Interviewer: What chemical problem does this site pose?

Designer: It combines a strand whose backbone offers hydrogen bonds with flanking helices that mix nonpolar and charged side chains, so a binder faces several kinds of surface at once. The target is an NAD(P)H-dependent oxidoreductase from Rhizobium. Every structure and binding outcome here is computed, not measured.

Interviewer: The target sequence is: MQAGPKALSERTTEEVEAAALATKLADEMLAADAFIFSVPLYNYAVSQHAKAWIDLLVTEPRFTVKVPSPISKRPAYLISARGGAYGPGMPKEGWDHVTPWLRRIFEDNWGLDLQLIDVELTLADVNPAMASLRDLAAFNLKQAHAAAKQAGEQLAARFTKSLAAEPGQA

The starting minibinder, 77 residues long, is: DYLKIIEMIQLLANLNLPAADDDDDDEEYTVEFTVKIGGRKILLVIFSDKKKIKKIIEKFKVFTDDGEEVEVEVRKL

A model of the two together, with the target as the first chain:
């Protein structure tokens, strides 16, 4: 009984706010020409708030699963940080549950032209158990910077529509 | 200016966003930047925590100070 009136009041307010936020997020997504997502790997999966963000957005009618989605084919870049390493040859190979899940949402359901930039071994400098991996971590960071540079050049080229432009010709 | 696009993506790759093994439930936020370059809008959606939010916003102030059209929204879900 004490929970009833308070729960009904809190539920009604929360429902109104959630629907308004979902609409605002959908409006922002539709207005964008390109997307950059930064989604860390927590305990092998997306964070709770990344999951909540996606769950909220897909309740909005324009983002309920449709084919094609309203943002289909727009360029998108996913930057995903992880404390360890999950790629081929690493002990945690195959344990990354972030990338397949986000590809399903961003790429398969929403049709985004998605590219990935992983930043691995982010804990190597602070975890003594990973001290032997510091050189590999530095190499992986350098590769992530190079991938980020290439991604930015690609996106800029898409925006300018210049077929023959050289970098720095602007 | 495509150089600013490169700088944004490299900045995000440099921030060492939350490590994969962090377990932060209650202080996590979404930081959104909307950046207009040459009539095009880029939406950046960053899932971060309270500990990193100030640094992320501080690093992106450089783009605001350079006169780029940048809007920032911080939300807790």
């Amino acid at each position: 009984m004490q929970a009833g009136p308070k729960a009904l009041s809190e539920r009604t307010t929360e429902e109104v706010e959630a629907a308004a936020l979902a609409t605002k997020l959908a409006d922002e997504m539709l207005a964008a020409d390109a997307f950059i997502f930064s989604v860390p790997l927590y305990n092998y999966a997306v964070s709770q708030h990344a999951k909540a963000w996606i769950d909220l957005l897909v309740t909005e009618p324009r983002f309920t699963v449709k084919v094609p989605s309203p943002i289909s084919k727009r360029p998108a870049y996913l930057i995903s940080a992880r404390g360890g390493a999950y790629g081929p040859g690493m002990p945690k190979e195959g344990w990354d549950h972030v990338t397949p899940w986000l590809r399903r949402i961003f790429e398969d359901n929403w049709g985004l032209d998605l590219q990935l930039i992983d930043v691995e071994l982010t804990l190597a400098d602070v975890n003594p158990a990973m001290a032997s991996l510091r050189d590999l971590a530095a190499f992986n960071l350098k590769q992530a910077h190079a991938a980020a540079k290439q991604a930015g050049e690609q996106l800029a080229a898409r925006f300018t529509k210049s077929l023959a432009a050289e970098p720095g010709q602007a | 200016d495509y150089l600013k696009i490169i700088e944004m993506i490299q900045l995000l790759a440099n921030l060492n966003l939350p490590a994969a093994d962090d377990d932060d439930d209650d202080e996590e936020y979404t930081v959104e930047f909307t950046v207009k370059i040459g009539g095009r809008k880029i939406l950046l959606v960053i899932f971060s925590d309270k500990k990193k939010i100030k640094k992320i916003i501080e690093k992106f102030k450089v783009f605001t100070d350079d006169g780029e059209e940048v809007e920032v929204e911080v939300r807790k879900l």

How do they meet?

Designer: The binder's second strand pairs with the target from D33 to S38, and its first helix lies against the target helix spanning H145 to F159. This is our initial working design, and each mutant is built from whichever design holds that place.

Interviewer: Tell me plainly whether K41L helps or harms binding.

Designer: Neither, really, in the prediction, so K41 stays. This binder strand residue makes backbone hydrogen bonds with target D33 and A34. Leucine preserves them and adds contact with target A31, which suggests that the backbone matters more here than the side chain.

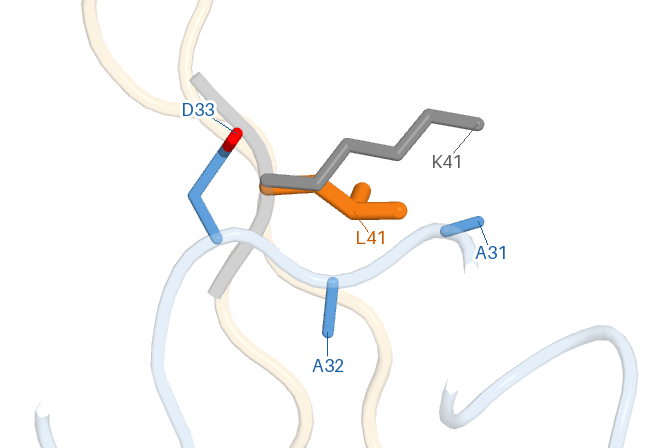
K41L beside target A31, A32 and D33, with the old side chain gray, the new one orange and target residues blue. Throughout, dashed lines are the polar contacts of just the one model drawn; the description keeps to bonds found in a majority of the models.

Interviewer: Will L12E with N14K let the binder engage the target more strongly?

Designer: No, less strongly, the prediction says, and neither is kept. In the binder's helix, L12 rests on target I79, whereas glutamate hydrogen-bonds to target S38 instead. Binder N14 hydrogen-bonds to target H145, which lysine only grazes. Placing a charge near nonpolar surface may cost more than the new bond repays, but either replacement could be responsible.

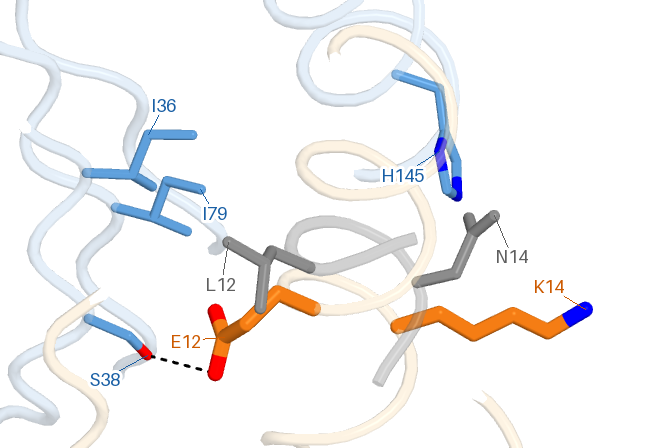
L12E and N14K with target I36, S38, I79 and H145.

Interviewer: Which better describes the mutant with I9V and I46Q: stronger than the working design, or weaker?

Designer: Weaker, as modelled, so it is set aside. Binder I9 reaches from the helix to target I36, A148 and A151, while the shorter valine reaches only A148. On the binder's strand, Q46 keeps contact with target S38 and adds a hydrogen bond. Lost nonpolar packing is a plausible cause, though glutamine could contribute.

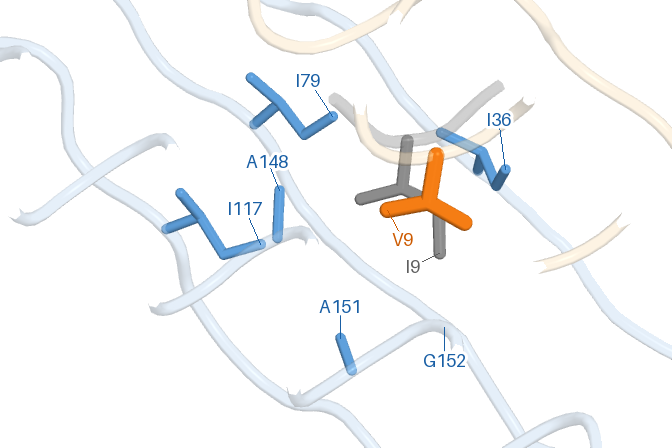
I9V among target I36, I79, I117, A148, A151 and G152.

Interviewer: True or false: D23Q with E32L makes a weaker binder.

Designer: False; predicted binding barely shifts, and the working design stands. Binder loop position 23 has no lasting target contact either way. On the binder's first strand, E32 sits near the similarly charged target E28. Leucine removes that charge but hardly touches the target, and binder E73 now approaches the same glutamate, perhaps cancelling any relief.

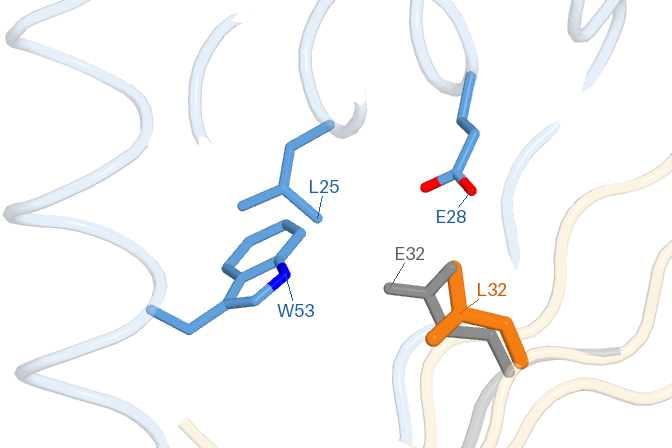
E32L near target L25, E28 and W53.

Interviewer: Is I9F with N16Y harmful or helpful?

Designer: Helpful, by the prediction, and both enter the working design. Binder F9 keeps the isoleucine's contacts and extends to target Y77, I117, G152 and L155, apparently filling a nonpolar hollow between sheet and helix. In the binder's loop, N16 has no steady partner, whereas tyrosine lies against target S38, P40 and A81 and hydrogen-bonds to S38. Either replacement, or both, could supply the gain.

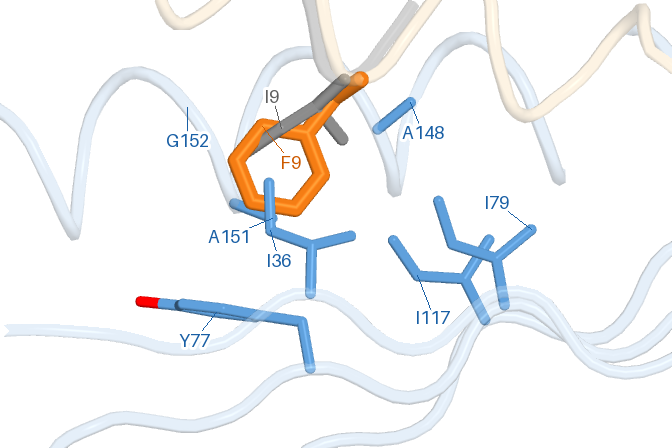
I9F among target I36, Y77, I79, I117, A148, A151 and G152.

Interviewer: Tell me plainly whether L43P with L77F helps or harms.

Designer: It harms predicted binding greatly, and both are discarded. Binder L43 pairs its backbone with target A34 and I36 while its side chain meets target E28, M29 and F35. Proline engages only target D33, and binder K41 loses its bond to target A34. At the binder's end, F77 keeps the leucine's contacts with target A52 and W53 and adds L25 and L56. Proline lacks the amide hydrogen used in strand pairing, so it is the likelier culprit.

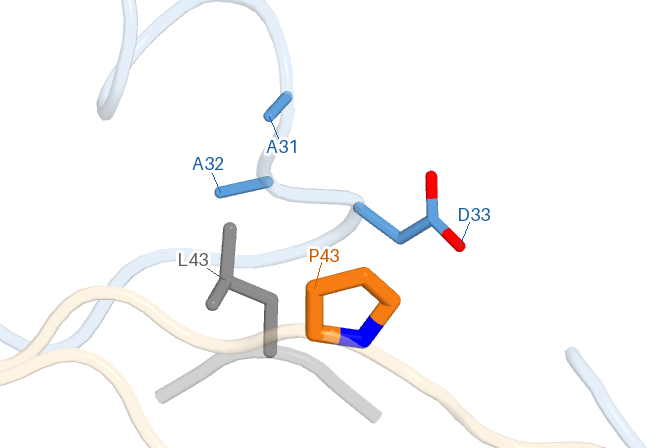
L43P near target A31, A32 and D33, with the old binder laid onto the new pose.

Interviewer: Will Y16L let the binder engage more strongly?

Designer: No, about as strongly in the model, so Y16 remains. Leucine gives up the hydrogen bonds to target S38 and the contacts with P40 and A81, settling against S38 and I79. Those bonds therefore seem dispensable when another side chain supplies nonpolar contact.

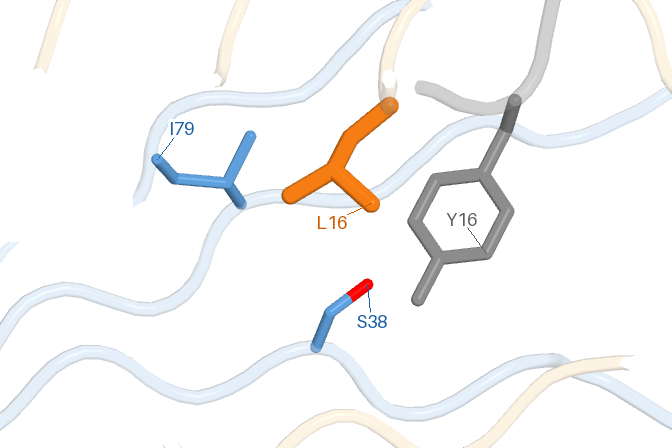
Y16L beside target S38 and I79, with the old binder laid onto the new pose.

Interviewer: Is the mutant with I5E and V45A stronger or weaker than the working design?

Designer: Far weaker, as predicted, and it is dropped. Binder I5 nestles against G152, L155, A156 and F159 on the target helix, while glutamate finds no stable contact. On the binder's strand, A45 retains the valine's backbone pairing and contact with target F37 but falls short of W53. Both replacements strip away nonpolar packing, which probably explains the loss.

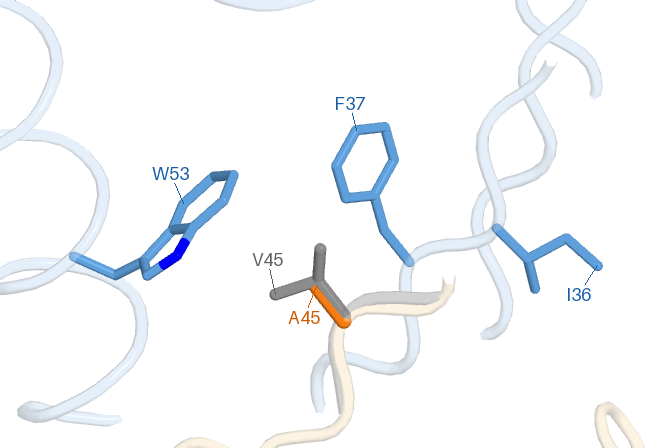
V45A with target I36, F37 and W53.

Interviewer: True or false: I5T with E28T weakens the binder.

Designer: True, predicted binding becomes far weaker, so neither stays. Binder T5 still touches target G152 and A156 but misses L155 and F159. The binder's own E28, in a loop, hydrogen-bonds to target S47 and H49, and threonine keeps only the H49 bond. Position 5 again appears to need a sizeable nonpolar group, although neither mutant changes it alone.

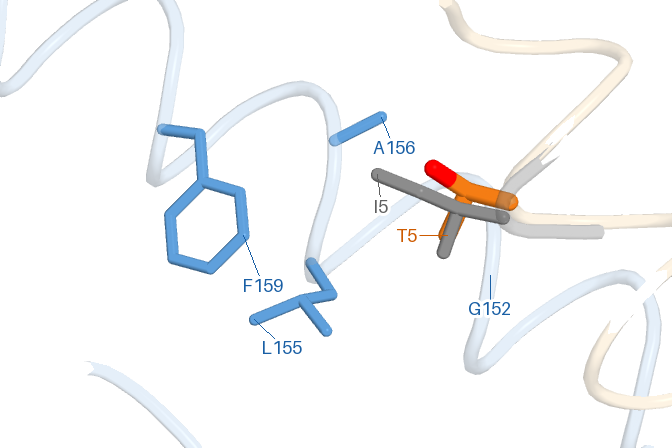
I5T facing target G152, L155, A156 and F159.

Interviewer: Is L17A with E32M harmful or helpful?

Designer: Harmful, by the prediction, and the working design is unchanged. Binder loop residue L17 touches target T122 and L141, but alanine reaches only L141, and neighbouring Y16 loses its bond to the target S38 backbone. Binder E32 hydrogen-bonds to target W53 in this design; methionine trades that for packing against target L25, E28 and W53. A loosened loop, the lost W53 bond or both may be responsible.

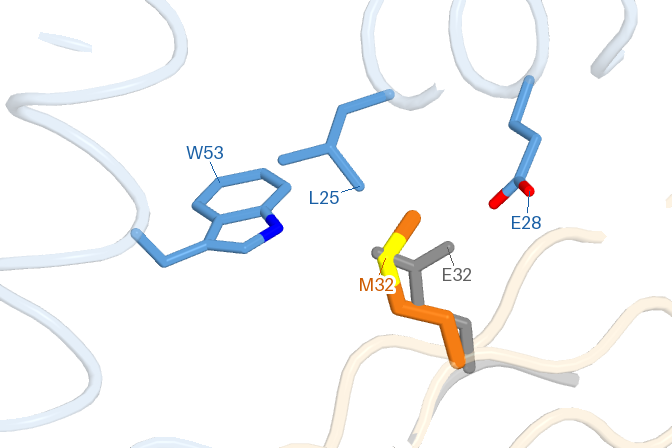
E32M beside target L25, E28 and W53.

Interviewer: Tell me plainly whether L77E helps or harms.

Designer: Neither, really, as computed, so L77 stays. The binder's terminal leucine rests on target A52 and W53, whereas glutamate merely brushes H49. That packing seems to contribute little, and a chain end can probably leave a charge in water.

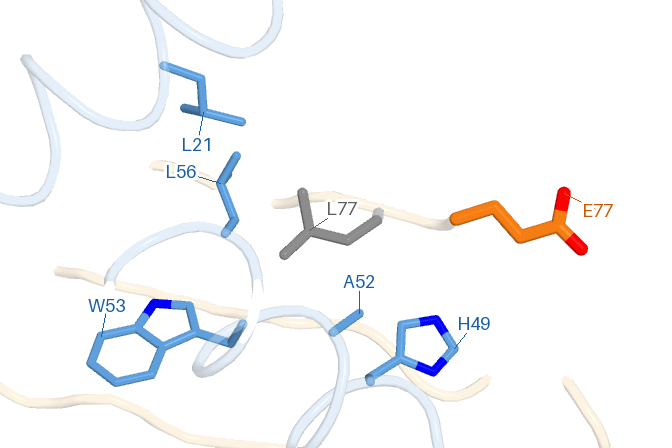
L77E near target L21, H49, A52, W53 and L56.

Interviewer: Will L43F let the binder engage more strongly?

Designer: Yes, more strongly in the prediction, and F43 joins the working design. Like leucine, it touches target E28, M29 and F35 and preserves the backbone pairing with A34 and I36. Elsewhere, binder L77 gains contact with target L56. The ring may cover the same patch more fully, but its unchanged partners do not themselves explain the gain.

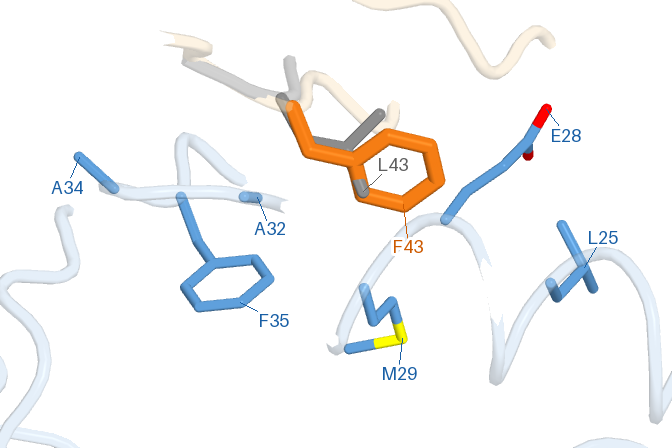
L43F among target L25, E28, M29, A32, A34 and F35.

Interviewer: Which better describes A13L with F47Y: a stronger binder or a weaker one?

Designer: A far weaker one, as modelled, and it is rejected. In the binder's helix, A13 skims target I79, V119, H145 and A148, while leucine presses against V119, A144, H145 and A148. On the binder's strand, Y47 keeps the phenylalanine's backbone bond to target S38 and its contacts with V39, H49, A50 and W53, but binder E28 loses its hydrogen bond to H49. Leucine may crowd the helix, or the added hydroxyl may be costly to bury; the contacts leave this unresolved.

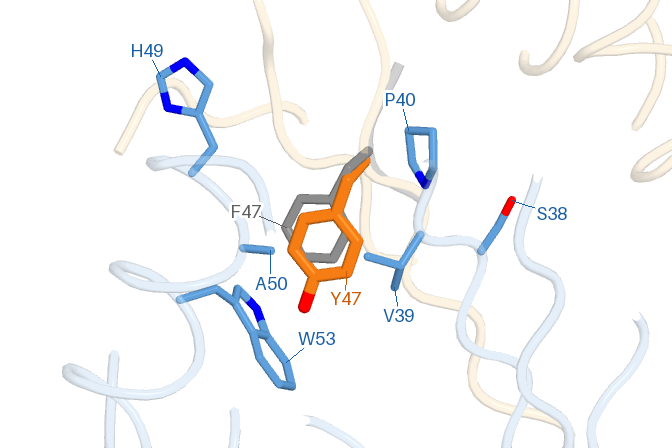
F47Y among target S38, V39, P40, H49, A50 and W53.

Interviewer: True or false: E32N with L77F weakens the binder.

Designer: False; expected binding hardly moves, and neither is adopted. Binder N32 keeps the glutamate's contact with target L25 and hydrogen bond to W53. Binder F77 retains the leucine's partners, adding target L21 and a backbone hydrogen bond to H49. The terminus again looks tolerant, which strengthens the case against proline in the earlier L43P mutant.

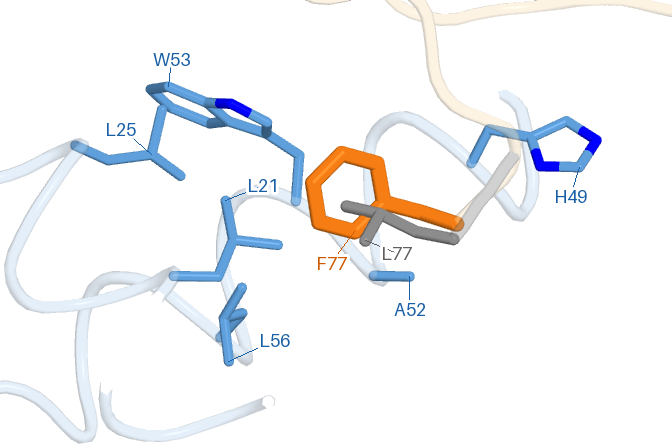
L77F with target L21, L25, H49, A52, W53 and L56.

Interviewer: Is M8L with I46V harmful or helpful?

Designer: Harmful, according to the prediction, so both are left out. Binder helix position 8 only grazes target I36 either way, and strand position 46 keeps touching target S38. These local contacts do not explain the result. Elsewhere, binder N14, L17 and L77 lose packing against target H145, L141 and L56 respectively, perhaps reflecting a small shift in seating.

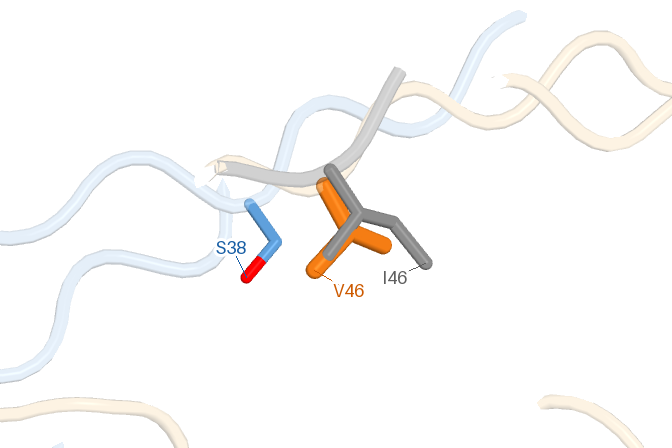
I46V beside target S38.

Interviewer: Which design comes out best overall?

Designer: The one carrying I9F, N16Y and L43F, which is predicted to bind better than the start and has a confidently modelled interface. Its sequence is: DYLKIIEMFQLLANLYLPAADDDDDDEEYTVEFTVKIGGRKIFLVIFSDKKKIKKIIEKFKVFTDDGEEVEVEVRKL

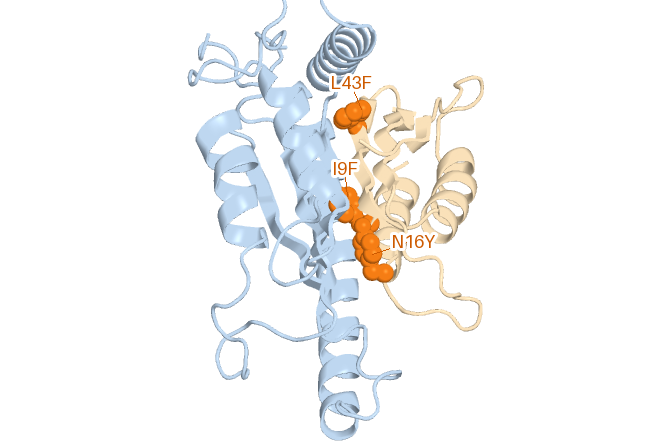
The whole final complex, with the target pale blue, the binder pale orange and the side chains from I9F, N16Y and L43F as orange spheres.

Interviewer: What does this target want from a binder?

Designer: The predictions favor an unbroken binder strand from position 41 to 47, paired with the target backbone and carrying phenylalanine at 43 alongside nonpolar V45, I46 and F47. On the binder's helix, they favor a bulky nonpolar residue at 5 and an aromatic ring at 9, with L12, a small A13 and hydrogen-bonding N14 retained. The following loop does well with tyrosine or leucine at 16, leucine at 17 and glutamate at 28. Binder side chains at 23, 41 and 77 appear more forgiving.

They argue against proline in the paired strand, polar or charged groups at binder positions 5 and 12, trimming well-packed side chains, and combining a larger residue at 13 with a hydroxyl at 47. Most of these preferences are inferred from paired replacements, and only the predicted gain from L43F belongs to a single change.